The surface to be covered is a mostly helical face of the Hsp90-associated TPR repeat-containing protein of Saccharomyces cerevisiae. Neighboring helices and the loop between them present a hydrophobic patch alongside polar and charged side chains. The binder is an antibody Fv, with a heavy chain (HC) and a light chain (LC).

Target sequence: SQFEKQKEQGNSLFKQGLYREAVHCYDQLITAQPQNPVGYSNKAMALIKLGEYTQAIQMCQQGLRYTSTAEHVAIRSKLQYRLELAQGAVGSVQIPVVEVDELPEGYDRS

Starting Fv: VH: QVQLVQSGAEVKKPGASVKVSCKGSGYNIRLHFTHWVRQAPGQRLEWIGEILALIDSTKYNQKFKGRVTLTVDISASTAYMELSSLRSEDTAVYYCARPDYRINALIWGQGTLVTVSS VL: DVVMTQSPLSLPVTPGEPASISCRSSQSLLDSDGDNFLNWYLQKPGQSPQLLIYGASNRASGVPDRFSGSGSGTDFTLKISRVEAEDVGVYYCMQVFQIPLTFGQGTKVEIK

Backbone model:
Amino acid sequence: SQFEKQKEQGNSLFKQGLYREAVHCYDQLITAQPQNPVGYSNKAMALIKLGEYTQAIQMCQQGLRYTSTAEHVAIRSKLQYRLELAQGAVGSVQIPVVEVDELPEGYDRS
Amino acid sequence: QVQLVQSGAEVKKPGASVKVSCKGSGYNIRLHFTHWVRQAPGQRLEWIGEILALIDSTKYNQKFKGRVTLTVDISASTAYMELSSLRSEDTAVYYCARPDYRINALIWGQGTLVTVSS
Amino acid sequence: DVVMTQSPLSLPVTPGEPASISCRSSQSLLDSDGDNFLNWYLQKPGQSPQLLIYGASNRASGVPDRFSGSGSGTDFTLKISRVEAEDVGVYYCMQVFQIPLTFGQGTKVEIK
């Protein structure tokens, strides 16, 4: 689908370390399906990589509103993890050196 | 380290209300769903609802809608379930639970027996 | 709502013998990533449910290797390779695919 192709494009940019560009692609996902938490989850991860923790928290909050459907239960866990990571960074004078090695939703699928 | 400790057993008459507390430690209660589940004697477990304070979201099993209210006191790290207009079939052990989001399973409180009898 | 159906509902066993419990869901619990949102719990008398298996087949921490889970989609199985006295209780499957979260009827495992 067009949604999946846009997601794969964003994930490719994310893999290349082009996080701002990935955010732009993930914004297109949110525009296309505003009630699908995948766009919010992937954007939050890219924002965390950019150190934009307040915006990442906002994306997690929005995404969590849409995690009651069957297709989105796994994303609820990812959103909560990313929220906790970003919230800790905003609320702390010391940001732990935490390797964020989680990948965007759908990144490792073949 | 994550612990959920519930308030003690309650005996109520039909028509009354009960409010069960669930104090969470080892985590930030604002950031995590709290689920409520009950088990009547000899029956299967039954989901009552969930609450997430971060986004002011509360969802209820339709069976209980109108009689149950879920709240969270963030400063006390405590979730509450209030069930009104009690009936004898509401006699059950009530559990609070928090997801372990890494494995999509629940971490459970110890349970609170609520007995409704005349 | 997702209906969870267990069989058998009562399972008397002799210690040292195997046990097998079936769980069916009224709709697939398999997501687009290939993960199954099905957990198995053991509830001993007077206790909270204890997680045995998550994701249909993964043993929870501290759970003995005599417990194994299998299945996908709508059909799931919990096996105990050799039942011990401490394994008595009621076993529940639980779907965590969507709200309302729903449970099977329970399978009471007891020593005969």

Every structure and binding outcome here comes from computation, and nothing has been measured. Numbering is sequential along each chain and follows no antibody scheme. Binder residues carry an HC or LC label, and unlabeled residues belong to the target.

In the starting model, HC Leu31 rests on Leu83, HC Phe33 lies against Arg76 and Gln80, and HC Glu50 forms a salt bridge with Arg76. HC Leu54 meets Gln61, HC Tyr101 covers Ser77 and Gln80, and LC Phe37 sits on Val73 and Ala74. Each variant is built from the best design so far, the incumbent, and judged against it.

The first variant pairs HC F33W with LC F97Y, and is predicted to leave binding about unchanged. The larger ring of HC Trp33, in CDR-H1, meets the same Arg76 and Gln80 as before. In CDR-L3, LC Tyr97 only grazes Ala70, on which phenylalanine rested. Neither larger side chain adds firm contact, and the starting design remains the incumbent.

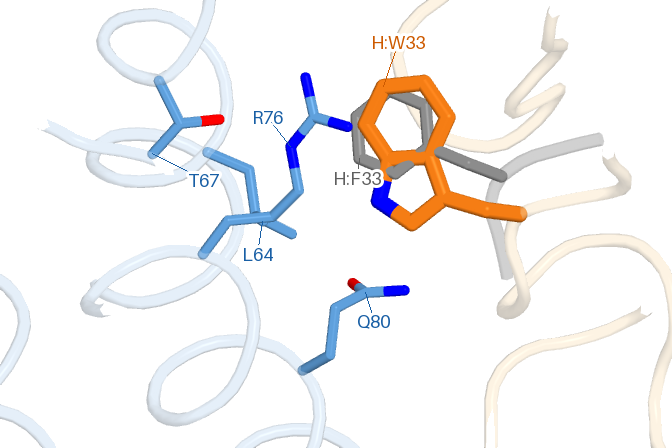
HC F33W, with the old side chain gray, the new one orange, and target Leu64, Thr67, Arg76 and Gln80 blue. Each close-up shows one of several predicted models, with close polar atoms joined by dashes; a bond that most other predictions lack is treated as absent in the text.

Together, HC L31I, F33Y and L54F are predicted to boost binding. HC Phe54, in CDR-H2, reaches beyond Gln61 to Ile57, Leu64 and Leu83, suggesting that a broad nonpolar ring suits this hydrophobic patch. HC Ile31 keeps Leu83 and the backbone hydrogen bond to Gln80 while adding Glu84 and Gln87, and HC Tyr33 retains its predecessor's partners. No mutation can be credited alone, and all three pass into the new incumbent.

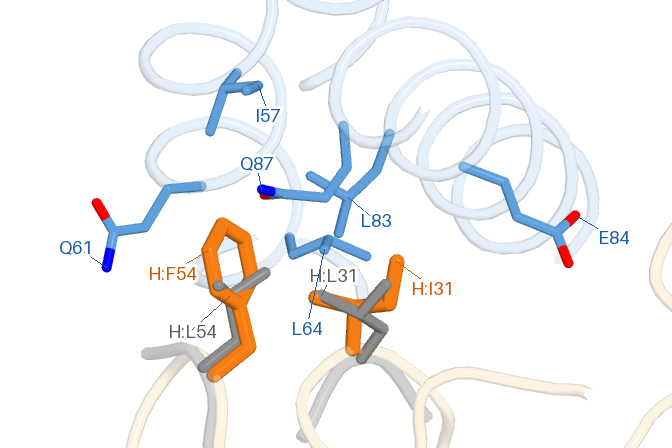
HC L54F and L31I among target Ile57, Gln61, Leu64, Leu83, Glu84 and Gln87.

HC F54I with LC F97Y is about level with the incumbent by the score. HC Ile54 holds Gln61 and Leu83 but gives up Ile57 and Leu64, while LC Tyr97 again makes only glancing contact. HC Leu52 now covers Leu64 and HC Tyr33 hydrogen-bonds to Arg76, which may compensate. Neither mutation is kept.

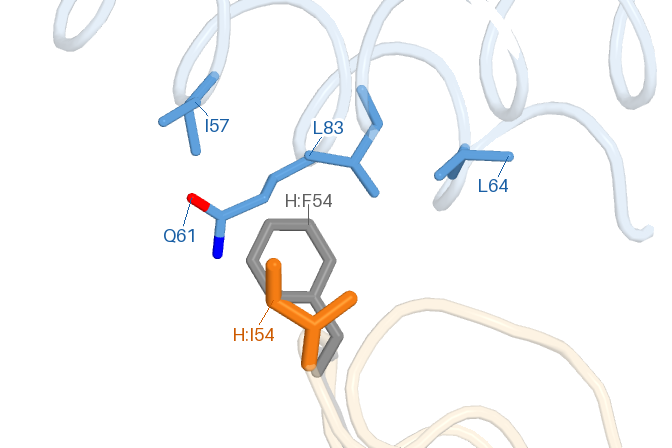
HC F54I beside target Ile57, Gln61, Leu64 and Leu83.

The combination of HC Y33W, F54L and I55V is disfavored by the calculation. HC Leu54 merely skims the patch that phenylalanine covered, the shorter HC Val55 keeps Arg65 but loses Gln61 and Leu64, and HC Trp33 loses Gln80. The pose also shifts. Trimming adjacent hydrophobic side chains plausibly loosens CDR-H2, and the incumbent stands.

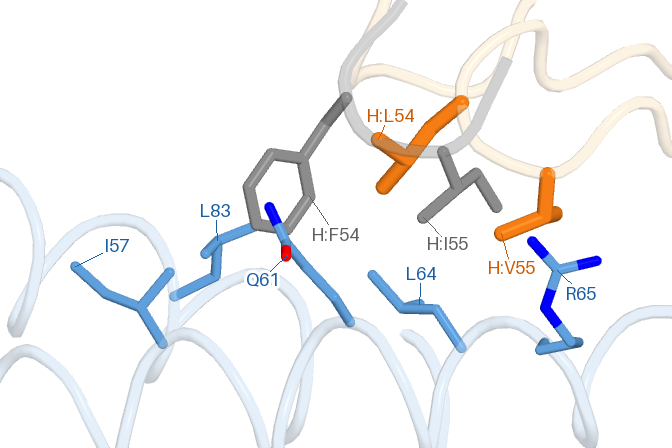
HC F54L and I55V near target Ile57, Gln61, Leu64, Arg65 and Leu83.

A variant carrying HC I31M, H35R and F54Y is computed to be strongly unfavorable. Where histidine scarcely reached Arg76, HC Arg35 places a positive charge beside it, a likely source of repulsion. HC Met31 loses the isoleucine's side-chain contacts, and the more polar HC Tyr54 hydrogen-bonds to Gln61 but leaves the hydrophobic residues. The Fv changes position, and these mutations are dropped.

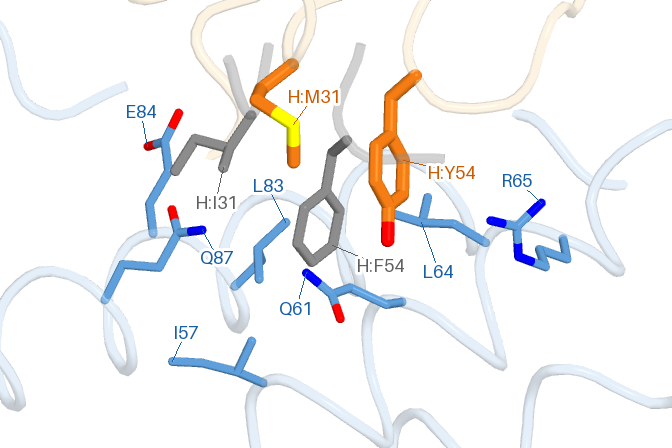
HC F54Y and I31M with target residues including Ile57, Gln61, Leu64 and Leu83.

HC I31R and Y33W, joined by LC F97Y, are predicted to diminish binding sharply. HC Arg31 retains Gln87 but loses Leu83 and Glu84, and HC Trp33 parts from Gln80. In the shifted pose, LC Tyr97 gains backbone hydrogen bonds with Val73 and Ala74, while HC Phe54 comes off Ile57 and Leu83. A charged side chain may be a poor partner for Leu83, although its effect is not isolated. The incumbent is retained.

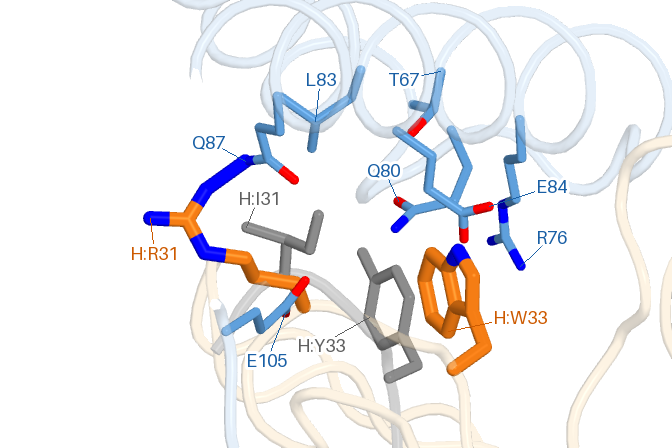
HC I31R and Y33W with target residues including Arg76, Gln80, Leu83 and Gln87.

With HC Y101N and LC F37Y, the design is slightly superior by the score. In CDR-H3, HC Asn101 gives up the tyrosine's contact with Ser77 and hydrogen-bonds to Glu84 in place of Gln80. An amide is a good donor to a carboxylate, which may help. In CDR-L1, LC Tyr37 keeps Ala74 but loses Val73. The contacts do not clearly explain the small gain, but both mutations enter the incumbent.

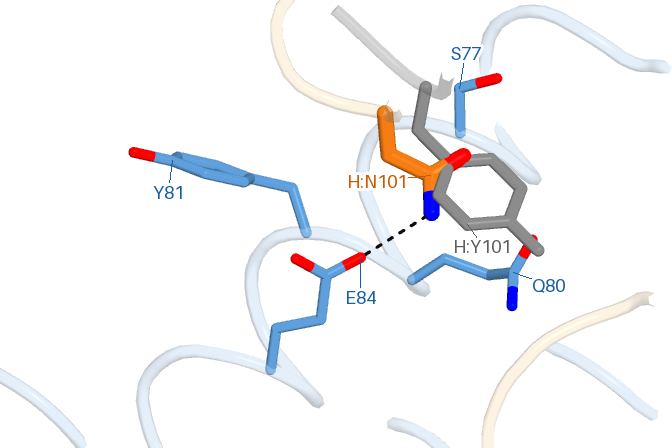
HC Y101N facing target Ser77, Gln80, Tyr81 and Glu84.

HC H35Q and N104E are computed to be roughly neutral. HC Gln35, like histidine, hardly reaches Arg76, and HC Glu104 hydrogen-bonds to Ser77 as asparagine did. Serine's hydroxyl can partner either an amide or a carboxylate, so the exchange appears to preserve the same role. Neither mutation is carried forward.

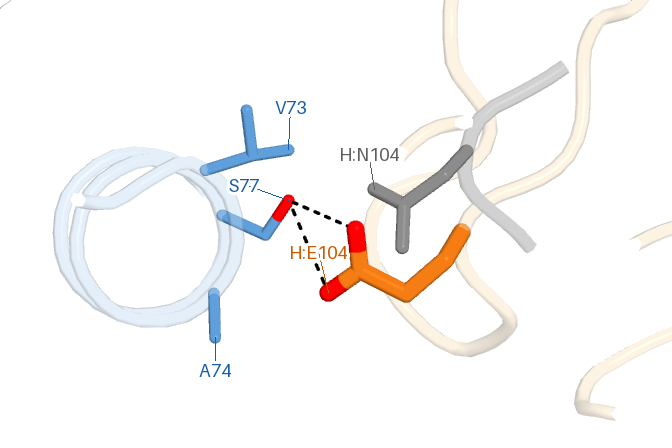
HC N104E near target Val73, Ala74 and Ser77.

Introducing HC P99F with the reversion HC N101Y makes little difference to predicted binding. HC Phe99 reaches Val73, whereas proline had no consistent contact. HC Tyr101 keeps the Glu84 hydrogen bond and spreads over Ser77, Gln80, Tyr81 and Glu84. Losses elsewhere, including HC Ile31 against Gln87 and the backbone hydrogen bond from HC Phe54 to Gln61, may offset these gains. The incumbent is unchanged.

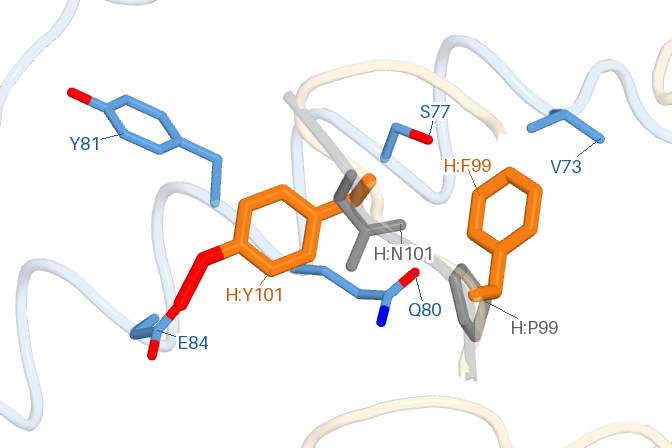
HC N101Y and P99F near target Val73, Ser77, Tyr81 and Glu84, with the old binder overlaid on the new pose.

The variant with HC I31L, Y33W and F54L is far inferior by the score. HC Leu31 loses Gln87, HC Trp33 loses Gln80, and HC Leu54 only brushes Gln61 and Leu64. A new salt bridge from LC Asp31 to Lys78 apparently cannot make up for this, and the variant is discarded. Substitutions that each look conservative can together remove much of the packing.

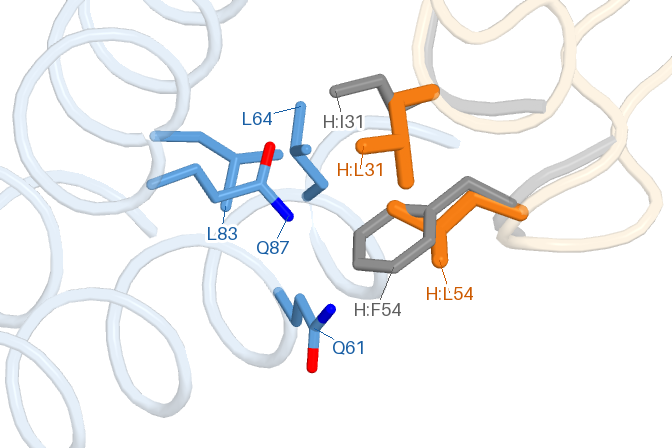
HC I31L and F54L near target Gln61, Leu64, Leu83 and Gln87, with the old binder superposed on the new pose.

HC P99F and N101Y return alongside LC L101Y, and the calculation slightly favors the result. HC Tyr101 again spans Ser77, Gln80, Tyr81 and Glu84, while HC Phe99 makes only faint contact. In CDR-L3, LC Tyr101 hydrogen-bonds to Arg76, where leucine had no steady partner. Since the HC pair alone was neutral on the same incumbent, the LC mutation seems to tip the balance, probably through that bond. All three are adopted.

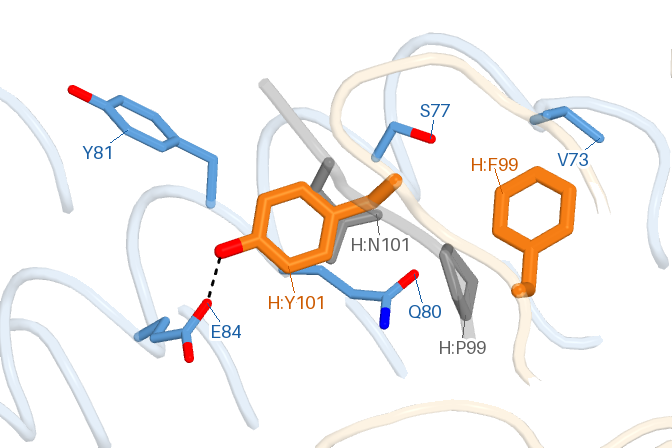
HC N101Y and P99F against target Val73, Ser77, Gln80, Tyr81 and Glu84.

HC A53P with LC L30V is neither favored nor disfavored by the calculation. Neither position, in CDR-H2 and CDR-L1 respectively, consistently touches the target before or after mutation. Elsewhere, HC Arg102 gains a salt bridge with target Asp101, and HC Tyr101 stops packing against Glu84. The incumbent stays.

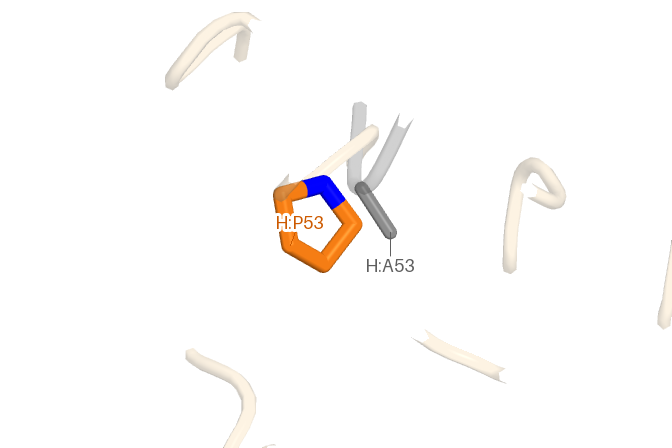
HC A53P, with no target residue near enough to be drawn.

Pairing HC A53P with the reversion LC Y37F also leaves predicted binding essentially as it was. HC Pro53 still has no steady partner, and LC Phe37 covers Val73 and Ala74 just as tyrosine does. The hydroxyl therefore seems dispensable against these small nonpolar residues. Neither mutation is taken up.

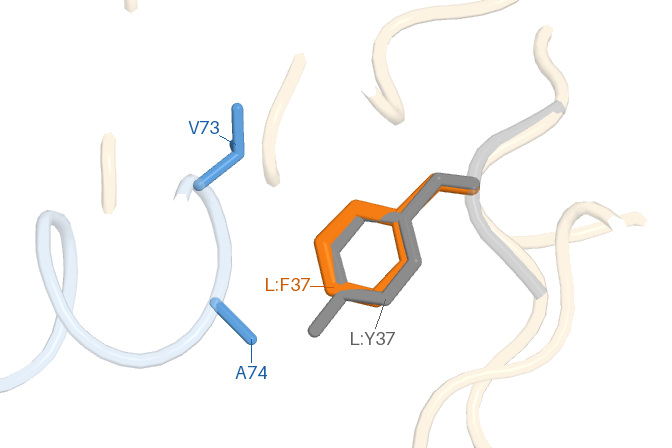
LC Y37F beside target Val73 and Ala74, with the old binder laid over the new pose.

HC Y33Q, Y101T and N104E are strongly disfavored by the calculation. The complex cannot be modelled reliably, so the new contacts are unknown. In the incumbent, HC Tyr33 lies on Arg76 and Gln80, and HC Tyr101 extends from Ser77 to Glu84. Because HC N104E was tolerated earlier, losing these rings is the likelier cause. The variant is set aside.

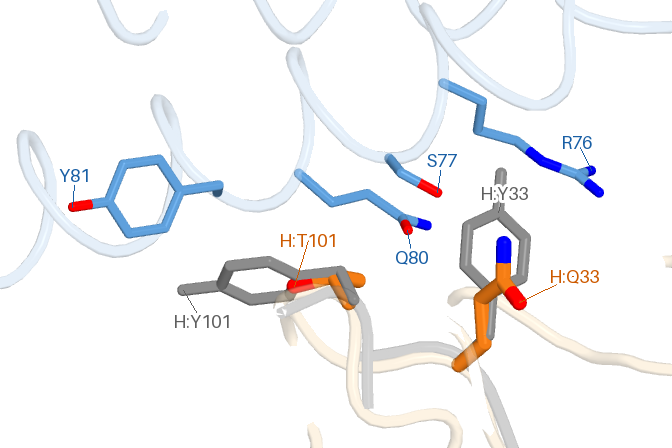
HC Y101T and Y33Q with target Arg76, Ser77, Gln80 and Tyr81, the old binder overlaid on the new pose.

Combining HC H32E, F54V and Y101K is predicted to diminish binding. HC Lys101 preserves the tyrosine's packing and forms a salt bridge with Glu84. However, HC Glu32 brings a negative charge close to that same carboxylate, which histidine only grazed, and HC Val54 reaches Gln61 alone. Repulsion and lost hydrophobic contact probably outweigh the new ion pair, and the incumbent holds.

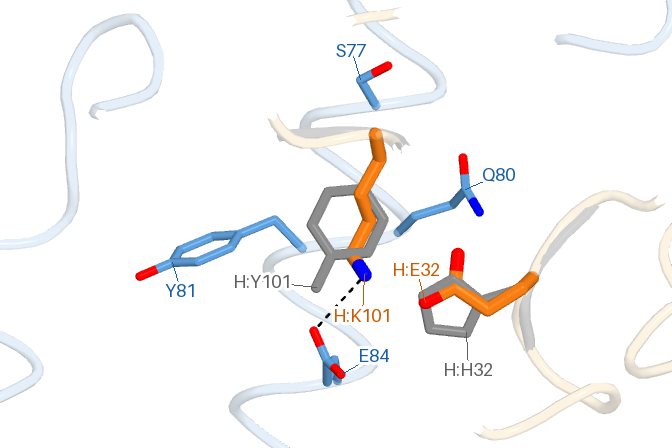
HC Y101K and H32E near target Ser77, Gln80, Tyr81 and Glu84.

The set HC H32Y, E50Y and F54M is computed to be unfavorable. HC Tyr32 gains packing and a hydrogen bond with Glu84, but HC Tyr50 forfeits the salt bridge to Arg76, and HC Met54 lets go of Ile57 and Leu64. Either the missing countercharge or the thinner hydrophobic cover could be responsible. None of these mutations is kept.

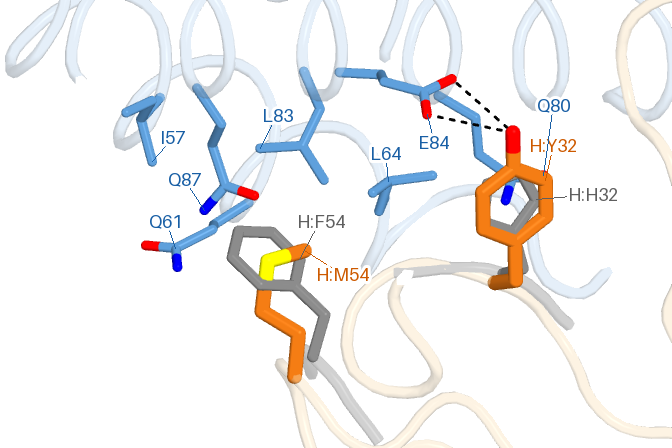
HC F54M and H32Y with target residues including Ile57, Leu64, Leu83 and Glu84.

HC F54L with LC Y37L and F97Y is inferior by the score. HC Leu54 loses Ile57 and Leu64, and LC Leu37 loses Ala74. LC Tyr97 settles onto the target's loop, with backbone hydrogen bonds to Thr69 and Ala70, yet this seems insufficient to repay the exchange of rings for smaller side chains. The incumbent remains.

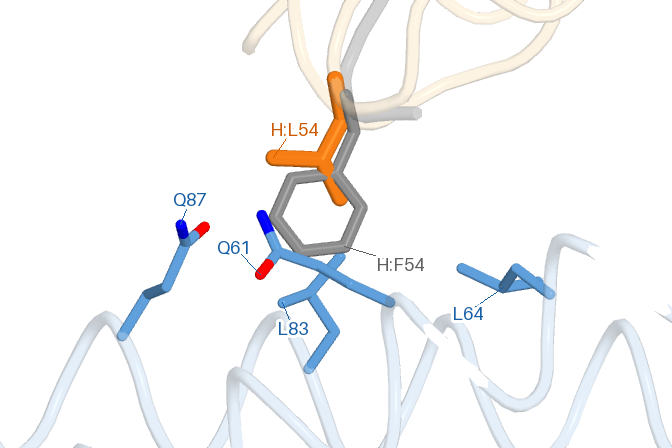
HC F54L near target Gln61, Leu64, Leu83 and Gln87, with the old binder superposed on the new pose.

The best design overall carries HC L31I, F33Y, L54F and P99F with LC F37Y and L101Y, while HC Tyr101 is back to its original identity. It is far superior to the starting Fv by the score, and its interface is predicted with confidence.

Final Fv: VH: QVQLVQSGAEVKKPGASVKVSCKGSGYNIRIHYTHWVRQAPGQRLEWIGEILAFIDSTKYNQKFKGRVTLTVDISASTAYMELSSLRSEDTAVYYCARFDYRINALIWGQGTLVTVSS VL: DVVMTQSPLSLPVTPGEPASISCRSSQSLLDSDGDNYLNWYLQKPGQSPQLLIYGASNRASGVPDRFSGSGSGTDFTLKISRVEAEDVGVYYCMQVFQIPYTFGQGTKVEIK

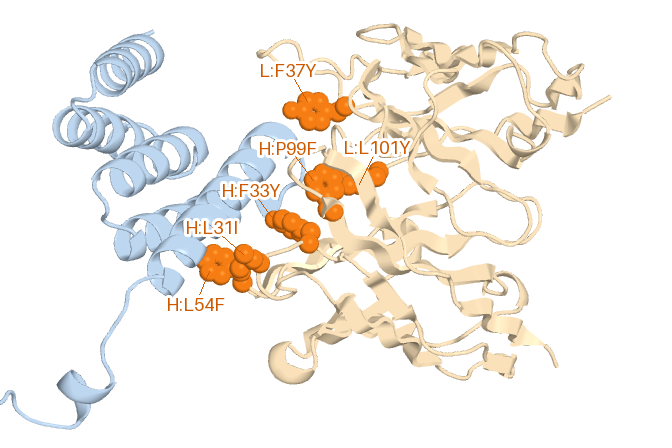
The whole final complex, with the target pale blue, the binder pale orange, and side chains that differ from the start as orange spheres.

Against this target, the predictions favor broad hydrophobic cover around Ile57, Leu64 and Leu83. Phenylalanine at HC 54 supplies it, supported by isoleucines at HC 31 and HC 55. Among replacements for HC Phe54, only isoleucine appears in a variant that holds level, although every replacement comes with other mutations.

Along the helix from Val73 to Glu84, the favored arrangement mixes rings with polar partners. Arg76 is met by the ring of HC Tyr33, the negative charge of HC Glu50 and a hydrogen bond from LC Tyr101. HC 101 suits a hydrogen-bond donor to Glu84, whether tyrosine or asparagine, HC 104 a polar partner for Ser77, and LC 37 either phenylalanine or tyrosine over Val73 and Ala74. LC Asp33 adds a salt bridge with Lys78.

The predictions argue against a positive charge beside Arg76, a negative charge beside Glu84, and removing the rings at HC 33 and HC 101 together. Tryptophan at HC 33 and tyrosine at LC 97 never feature in an improvement. Above all, they favor keeping the hydrophobic patch covered, since new hydrogen bonds and salt bridges repeatedly fail to rescue variants that withdraw from it.